How can a small protein cover the greasy side chains of a site while also satisfying the charges around them? On this SufBD protein from Oscillospiraceae, a largely helical surface mixes tyrosines and aliphatic residues with lysines, arginines and an aspartate.

Target sequence: MGATETLVTGLRDKDAVYAYSCLKQLRQLSAAGDEVYGFYGDFVEMLADRSAYVRVRGLLLLADNARWDRAGKLDAVLERYLLHITDDKPTAARQCIQALPTVAAAKPHLAGRICAALRAADWRQYADSMQPLIRRDIAAALQAIEQSPGSVSHG

Starting minibinder, 74 residues: SRALEVGERLVRRNAAGEPIEPTEEEKRVMVELAYENGILSEYDRQRINLEAFEEAFIIEFDEFSEAVERLRRR

Computed backbone of the complex, before any changes:
Amino acid sequence: MGATETLVTGLRDKDAVYAYSCLKQLRQLSAAGDEVYGFYGDFVEMLADRSAYVRVRGLLLLADNARWDRAGKLDAVLERYLLHITDDKPTAARQCIQALPTVAAAKPHLAGRICAALRAADWRQYADSMQPLIRRDIAAALQAIEQSPGSVSHG
Amino acid sequence: SRALEVGERLVRRNAAGEPIEPTEEEKRVMVELAYENGILSEYDRQRINLEAFEEAFIIEFDEFSEAVERLRRR
């Protein structure tokens, strides 16, 4: 098993310290090149996991590797990704929202669909203590995406 | 209780009364005091240990915040 494949397997490990270490290493590799992109399908599958930890790890790695996704794998499952703007776990929703500017920067043709989903998000479903934080995150994400030169889209 | 006192000091609010995101140091203090005072008995402490603190705190923050708010209302 190759070194990168071992790290990907570790993302579901029961040892939280080890799993987090794997995530950090995979994020560093994703920033440096396309070595992690070969596992993009695994990260898509993580979006359906019962564990919010696993869902968030998938959301982050999909966003980090969107810049390498010439095949349009994220494009094909964008609707599934965007469902997590209102993830059942409000903190996972926050992580999804905060990752969306990275996705839009990597894929400007998706920016219009991303912004539409952010504007449509029903943040009022969350507890009173979480609503202002999520509302602020949505506003910040929209600002970051819409102020990018490549983000304008009619799609 | 000590957790309640710390929680009140660490849960800052803006002029509109909305909570302000805690700093990383404030988060660490909140988690440790909540654990020491039994607030986090409802959570798996191993998720919030220092070696995986960043991820664990991010994921469990809503439950921690609700537990602190329950203590404030006593």
């Amino acid at each position: 098993m190759g070194a990168t494949e071992t790290l990907v397997t570790g993302l579901r490990d029961k040892d939280a310290v080890y799993a987090y270490s794997c995530l950090k290493q995979l994020r560093q590799l994703s920033a440096a090149g396309d070595e992690v992109y070969g596992f993009y399908g695994d990260f898509v599958e993580m979006l359906a996991d019962r564990s919010a930890y696993v869902r968030v790890r998938g959301l982050l790695l999909l966003a980090d590797n969107a810049r390498w996704d010439r095949a349009g794998k994220l494009d094909a499952v964008l609707e599934r990704y965007l469902l997590h703007i209102t993830d059942d776990k409000p903190t996972a929703a926050r992580q999804c929202i905060q990752a969306l500017p990275t996705v839009a920067a990597a894929k400007p043709h998706l920016a219009g669909r991303i912004c539409a989903a952010l504007r449509a998000a029903d943040w009022r479903q969350y507890a009173d203590s979480m609503q202002p934080l999520i509302r602020r995150d949505i506003a910040a994400a929209l600002q970051a995406i819409e102020q990018s030169p490549g983000s304008v889209s009619h799609g | 209780s000590r957790a309640l006192e710390v929680g009140e000091r660490l849960v800052r609010r803006n002029a509109a009364g909305e909570p302000i995101e805690p700093t990383e140091e404030e988060k660490r203090v909140m988690v440790e005091l909540a654990y020491e005072n039994g607030i986090l008995s409802e959570y798996d402490r191993q998720r919030i240990n220092l070696e995986a603190f960043e991820e664990a705190f991010i994921i469990e923050f809503d439950e921690f915040s609700e537990a602190v708010e329950r203590l404030r209302r006593r």

All structures and binding effects described here are computed, not measured. Each step mutates the reference, the best design so far, and its mutations carry forward only if it becomes the new reference. Residues belong to the binder unless marked as the target's.

## Step 1: F61->R

F61, on helix 4, grazes target T91, M130 and L133. Can arginine take its place?

The predicted effect is negative, and no reliable binding pose emerges. A charge probably suits this mostly nonpolar patch poorly.

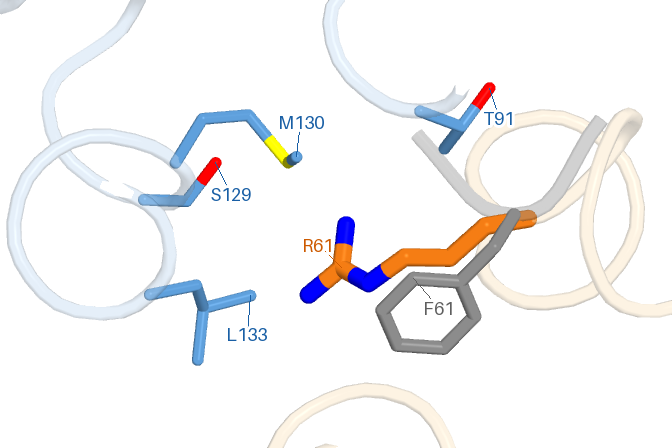
F61->R beside target T91, S129, M130 and L133, with the old side chain gray, the new one orange and target residues blue. Each close-up shows one of several predicted models, with close polar atoms joined by dashes; only those that persist from model to model count as bonds in the text.

## Step 2: S65->L

One turn along, S65 brushes target S129. What does leucine do here?

Predicted affinity is much higher, making this the new reference. L65 only skims target M130, but N14 and A15 gain backbone hydrogen bonds with target R94, while E63 loses its salt bridge to target K89. Leucine may stabilize the helix and adjust how the binder sits.

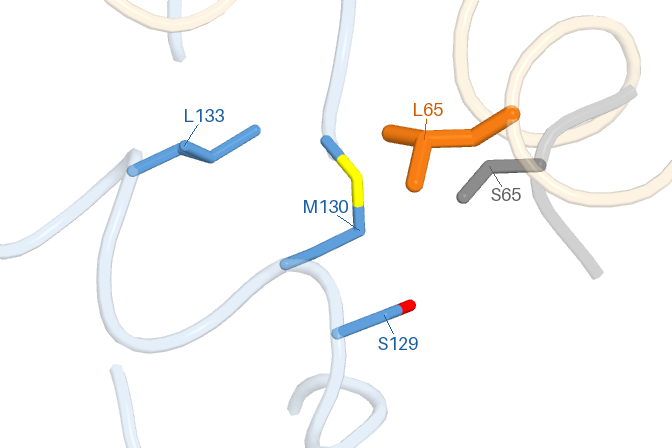
S65->L near target S129, M130 and L133.

## Step 3: I59->H + E60->S

I59 rests against target Y53 and V56, while E60 bonds with target Y53 and K89. How do histidine and serine compare?

The pair is predicted to be very harmful, leaving no dependable pose. Lost nonpolar packing, a lost salt bridge or both could be responsible.

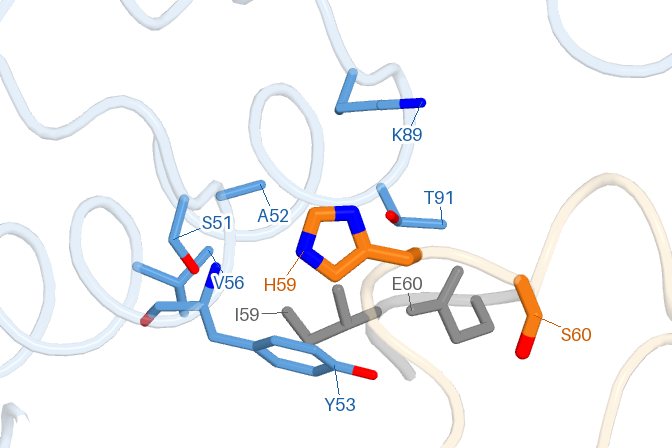
I59->H + E60->S among target Y53, V56, K89 and T91.

## Step 4: E51->D

E51, on helix 4, forms a salt bridge with target K24. Does the acid's length matter?

The variant is predicted to bind far more weakly. D51 lies against target V17 instead, and N14 loses its bond to target R94. Aspartate seems too short to reach the lysine.

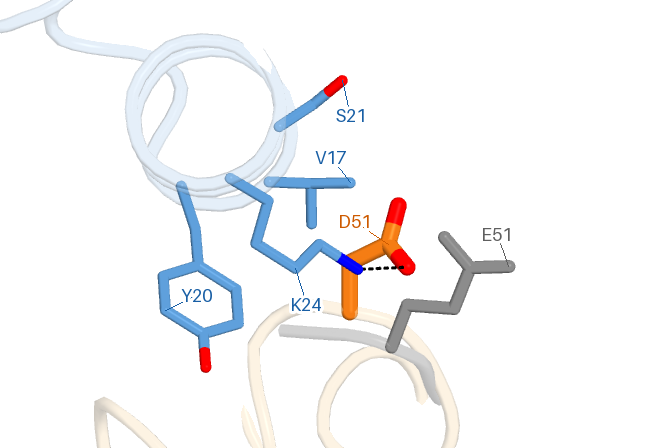
E51->D beside target V17, Y20 and K24.

## Step 5: N14->Y

N14, on helix 1, has a backbone hydrogen bond with target R94. What follows from an aromatic ring here?

Predicted affinity is about the same, so the reference stays. Y14 lightly touches target R94, Q95 and R136, perhaps offsetting the backbone bonds lost at positions 14 and 15.

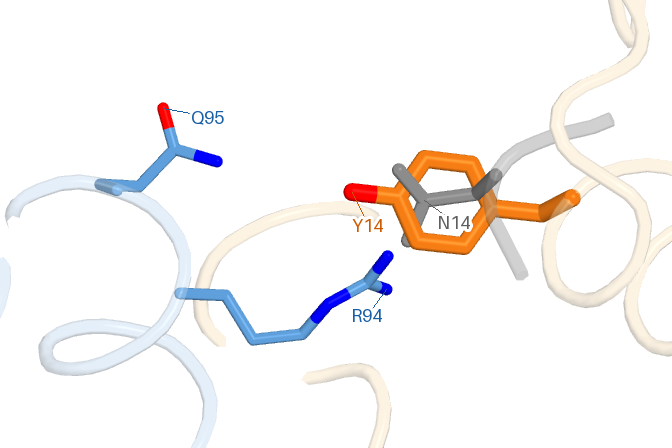
N14->Y near target R94 and Q95.

## Step 6: A52->T + E55->D

A52 nestles against target V17 and Y20. E55 lies along target Y20 and Y53 and pairs with target R57. How does helix 4 take a branched residue and a shorter acid?

The change is expected to reduce affinity sharply, and no clear pose results. Threonine may crowd its neighbors, or aspartate may fall short; both also favor helices less.

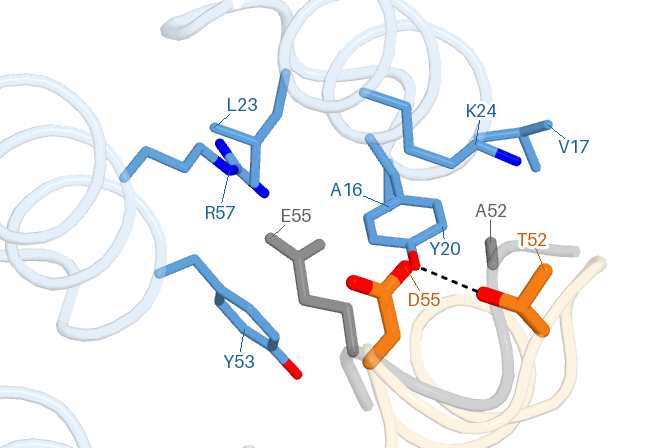
A52->T + E55->D with target V17, Y20, Y53 and R57.

## Step 7: A16->D + E51->W

A16 grazes target R136, and E51 pairs with target K24. What if one position gains an acid and the other trades its acid for bulk?

The predicted effect is strongly negative. D16 finds no lasting partner, W51 merely brushes target K24, and the binder shifts, with E18 reaching target R135. As in step 4, losing the lysine bridge may contribute.

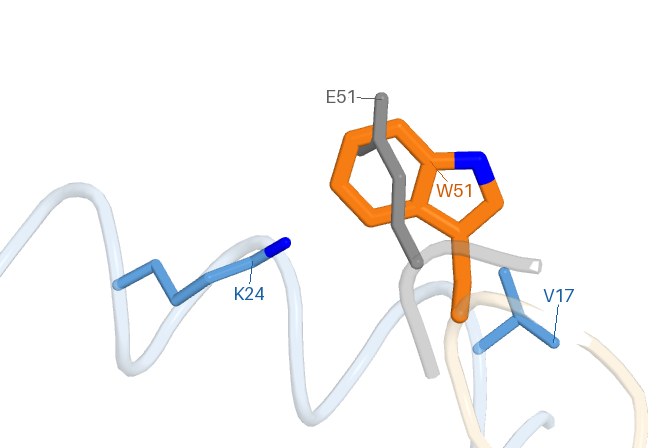
E51->W beside target V17 and K24.

## Step 8: V29->I

V29, on helix 2, has no persistent contact with the target. Does an extra carbon register?

It is predicted to be harmless but no help, and the reference stands. I29 also stays off the interface, which likely explains this.

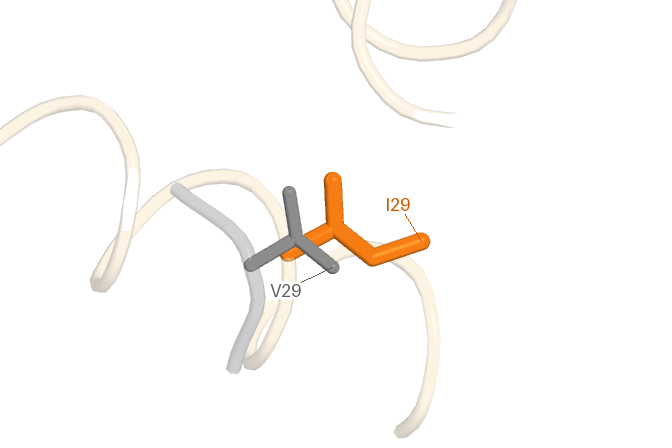
V29->I, with no target residue close enough to draw.

## Step 9: N14->D + E55->A

N14 bonds with target R94, while E55 meets target Y20, Y53 and R57. Can the negative charge move from position 55 to 14?

Predicted affinity is far lower, with no trustworthy pose. Alanine cannot form the E55 salt bridge, a plausible cause, though D14 may share the blame.

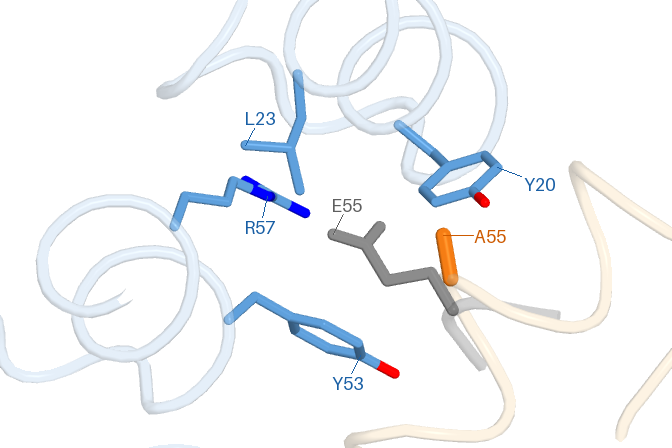
E55->A facing target Y20, Y53 and R57.

## Step 10: N14->Y + E54->R

N14 has its backbone bond with target R94, and E54 skims target Y20. How does tyrosine fare alongside a charge reversal?

The pair is expected to enhance affinity and becomes the reference. Y14 lies against target R94 and hydrogen-bonds to it, while Y43 gains a hydrogen bond to target D15. Since tyrosine alone changes little, R54 appears to matter, alone or in combination. It holds no steady target contact, so its role may be indirect.

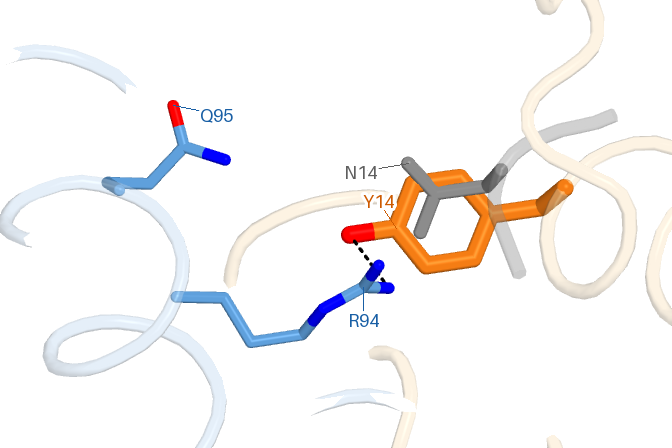
N14->Y with target R94 and Q95.

## Step 11: D44->Y

D44, on helix 3, sits near another acid, target D15. What does an uncharged ring bring?

The variant is predicted to bind more weakly. Y44 covers target K14, D15 and A16 and bonds to the target backbone, but Y43 loses its hydrogen bond to target D15. That loss may outweigh the gains.

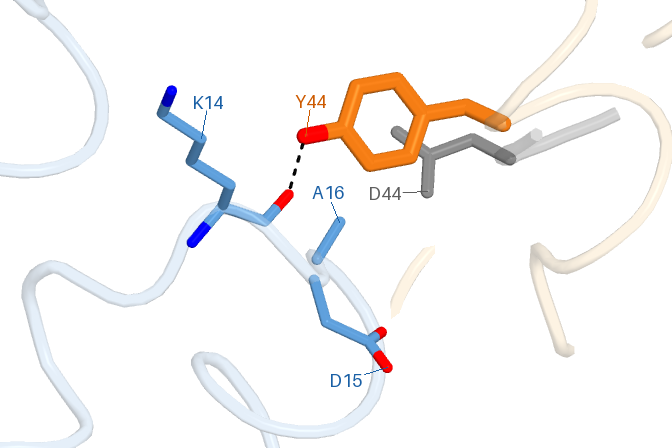
D44->Y beside target K14, D15 and A16.

## Step 12: Y14->R + A52->S

Y14 engages target R94, and A52 now touches target A16 and V17. Do more polar residues suit these spots?

The predicted effect is heavily negative, and the pose is uncertain. R14 may repel target R94, while serine may match its nonpolar neighbors poorly.

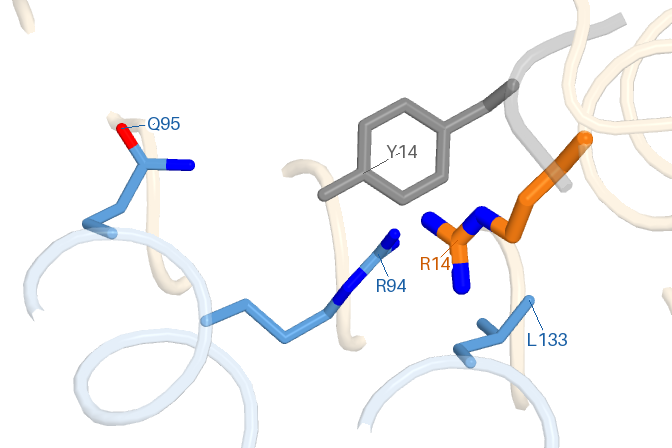
Y14->R laid onto the reference pose, near target R94, Q95 and L133.

## Step 13: Y14->R + I58->A

Y14 leans on target R94, and I58 on target Q95. What happens when the arginine comes with a trimmed isoleucine?

Predicted affinity is again much lower, without a convincing pose. Charge repulsion and lost packing are both plausible, and this step cannot separate them.

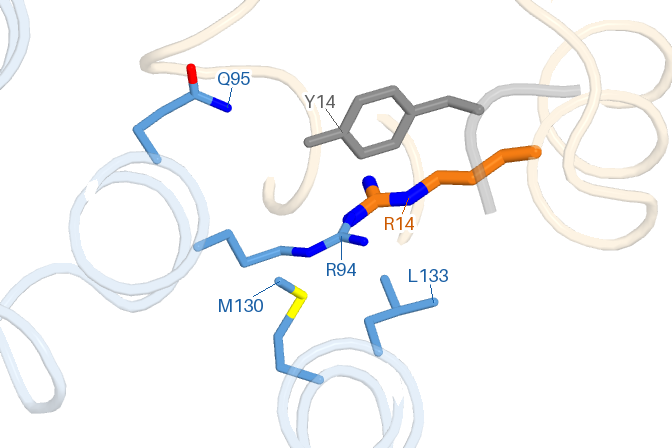
Y14->R overlaid on the reference pose, with target R94, Q95, M130 and L133.

## Step 14: Y14->D

Y14 offers target R94 both packing and a hydrogen bond. How does a negative charge compare?

It is predicted to be very harmful. D14 makes no lasting target contact, and A15 loses a backbone bond with target R136. Reach and surface area apparently count for more here than opposite charge.

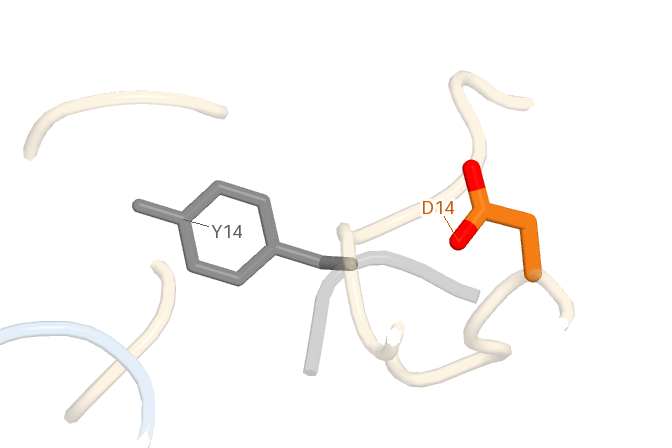
Y14->D, with the old binder laid onto the new pose and no target residue close enough to draw.

## Step 15: A15->Y + N49->T

A15 has its backbone bond with target R136, and loop residue N49 touches target V17. What do tyrosine and threonine change?

The predicted effect is roughly neutral, so the reference is kept. Both contacts survive, and Y15 adds packing against target S129 and L133. However, I58, F61 and D62 each lose packing, so the changes may cancel.

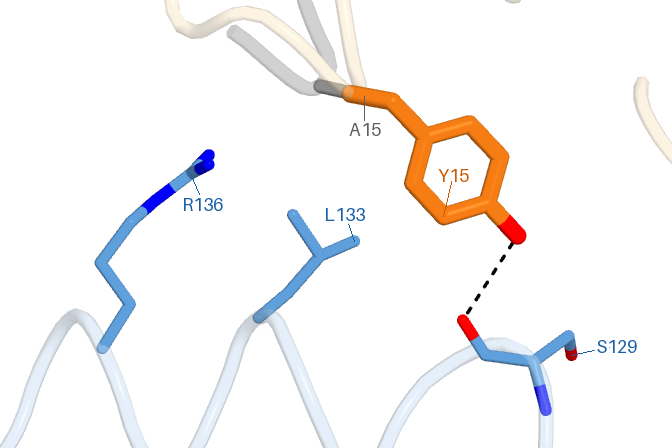
A15->Y near target S129, L133 and R136.

## Step 16: E55->M + I58->H

E55 spans target Y20 and Y53 to reach target R57, and I58 meets target Q95. Can methionine and histidine fill these roles?

They are expected to reduce affinity greatly, and no credible pose appears. Methionine has length but no charge, so the missing salt bridge is a suspect, as is the more polar histidine.

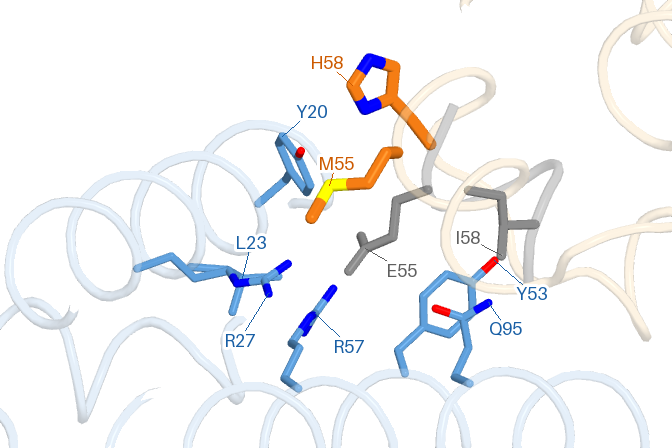
E55->M + I58->H laid onto the reference pose, with target Y20, Y53, R57 and Q95.

## What the predictions favor

The best design comes from step 10. It carries N14->Y + E54->R + S65->L and is predicted to bind far more tightly than the start, with a confidently modelled interface.

Final sequence: SRALEVGERLVRRYAAGEPIEPTEEEKRVMVELAYENGILSEYDRQRINLEAFREAFIIEFDEFLEAVERLRRR

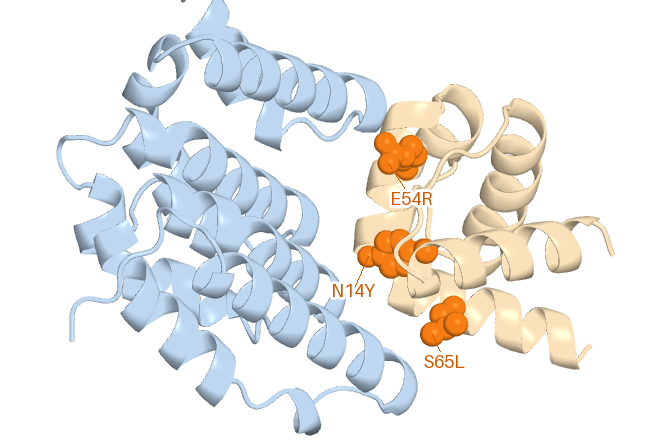
The final complex, with the target pale blue, the binder pale orange and side chains that differ from the start as orange spheres.

Helix 4 carries most of the modelled interface. The predictions favor long acids at 51, 55 and 60, facing target K24, R57 and K89, interleaved with a small A52 and nonpolar I58, I59, F61 and L65. Positions 52, 55, 58, 59 and 60 change only in paired mutations, so their individual needs are less certain. Beyond this helix, the models favor tyrosine at 14 against target R94, when accompanied by R54, and an intact bond from Y43 to target D15.

They argue against shortening or removing those acids, placing arginine or aspartate at 14, and making the nonpolar positions polar. Added contacts bring no predicted gain in the bulkier variants at 15 and 44, where existing ones are given up in exchange.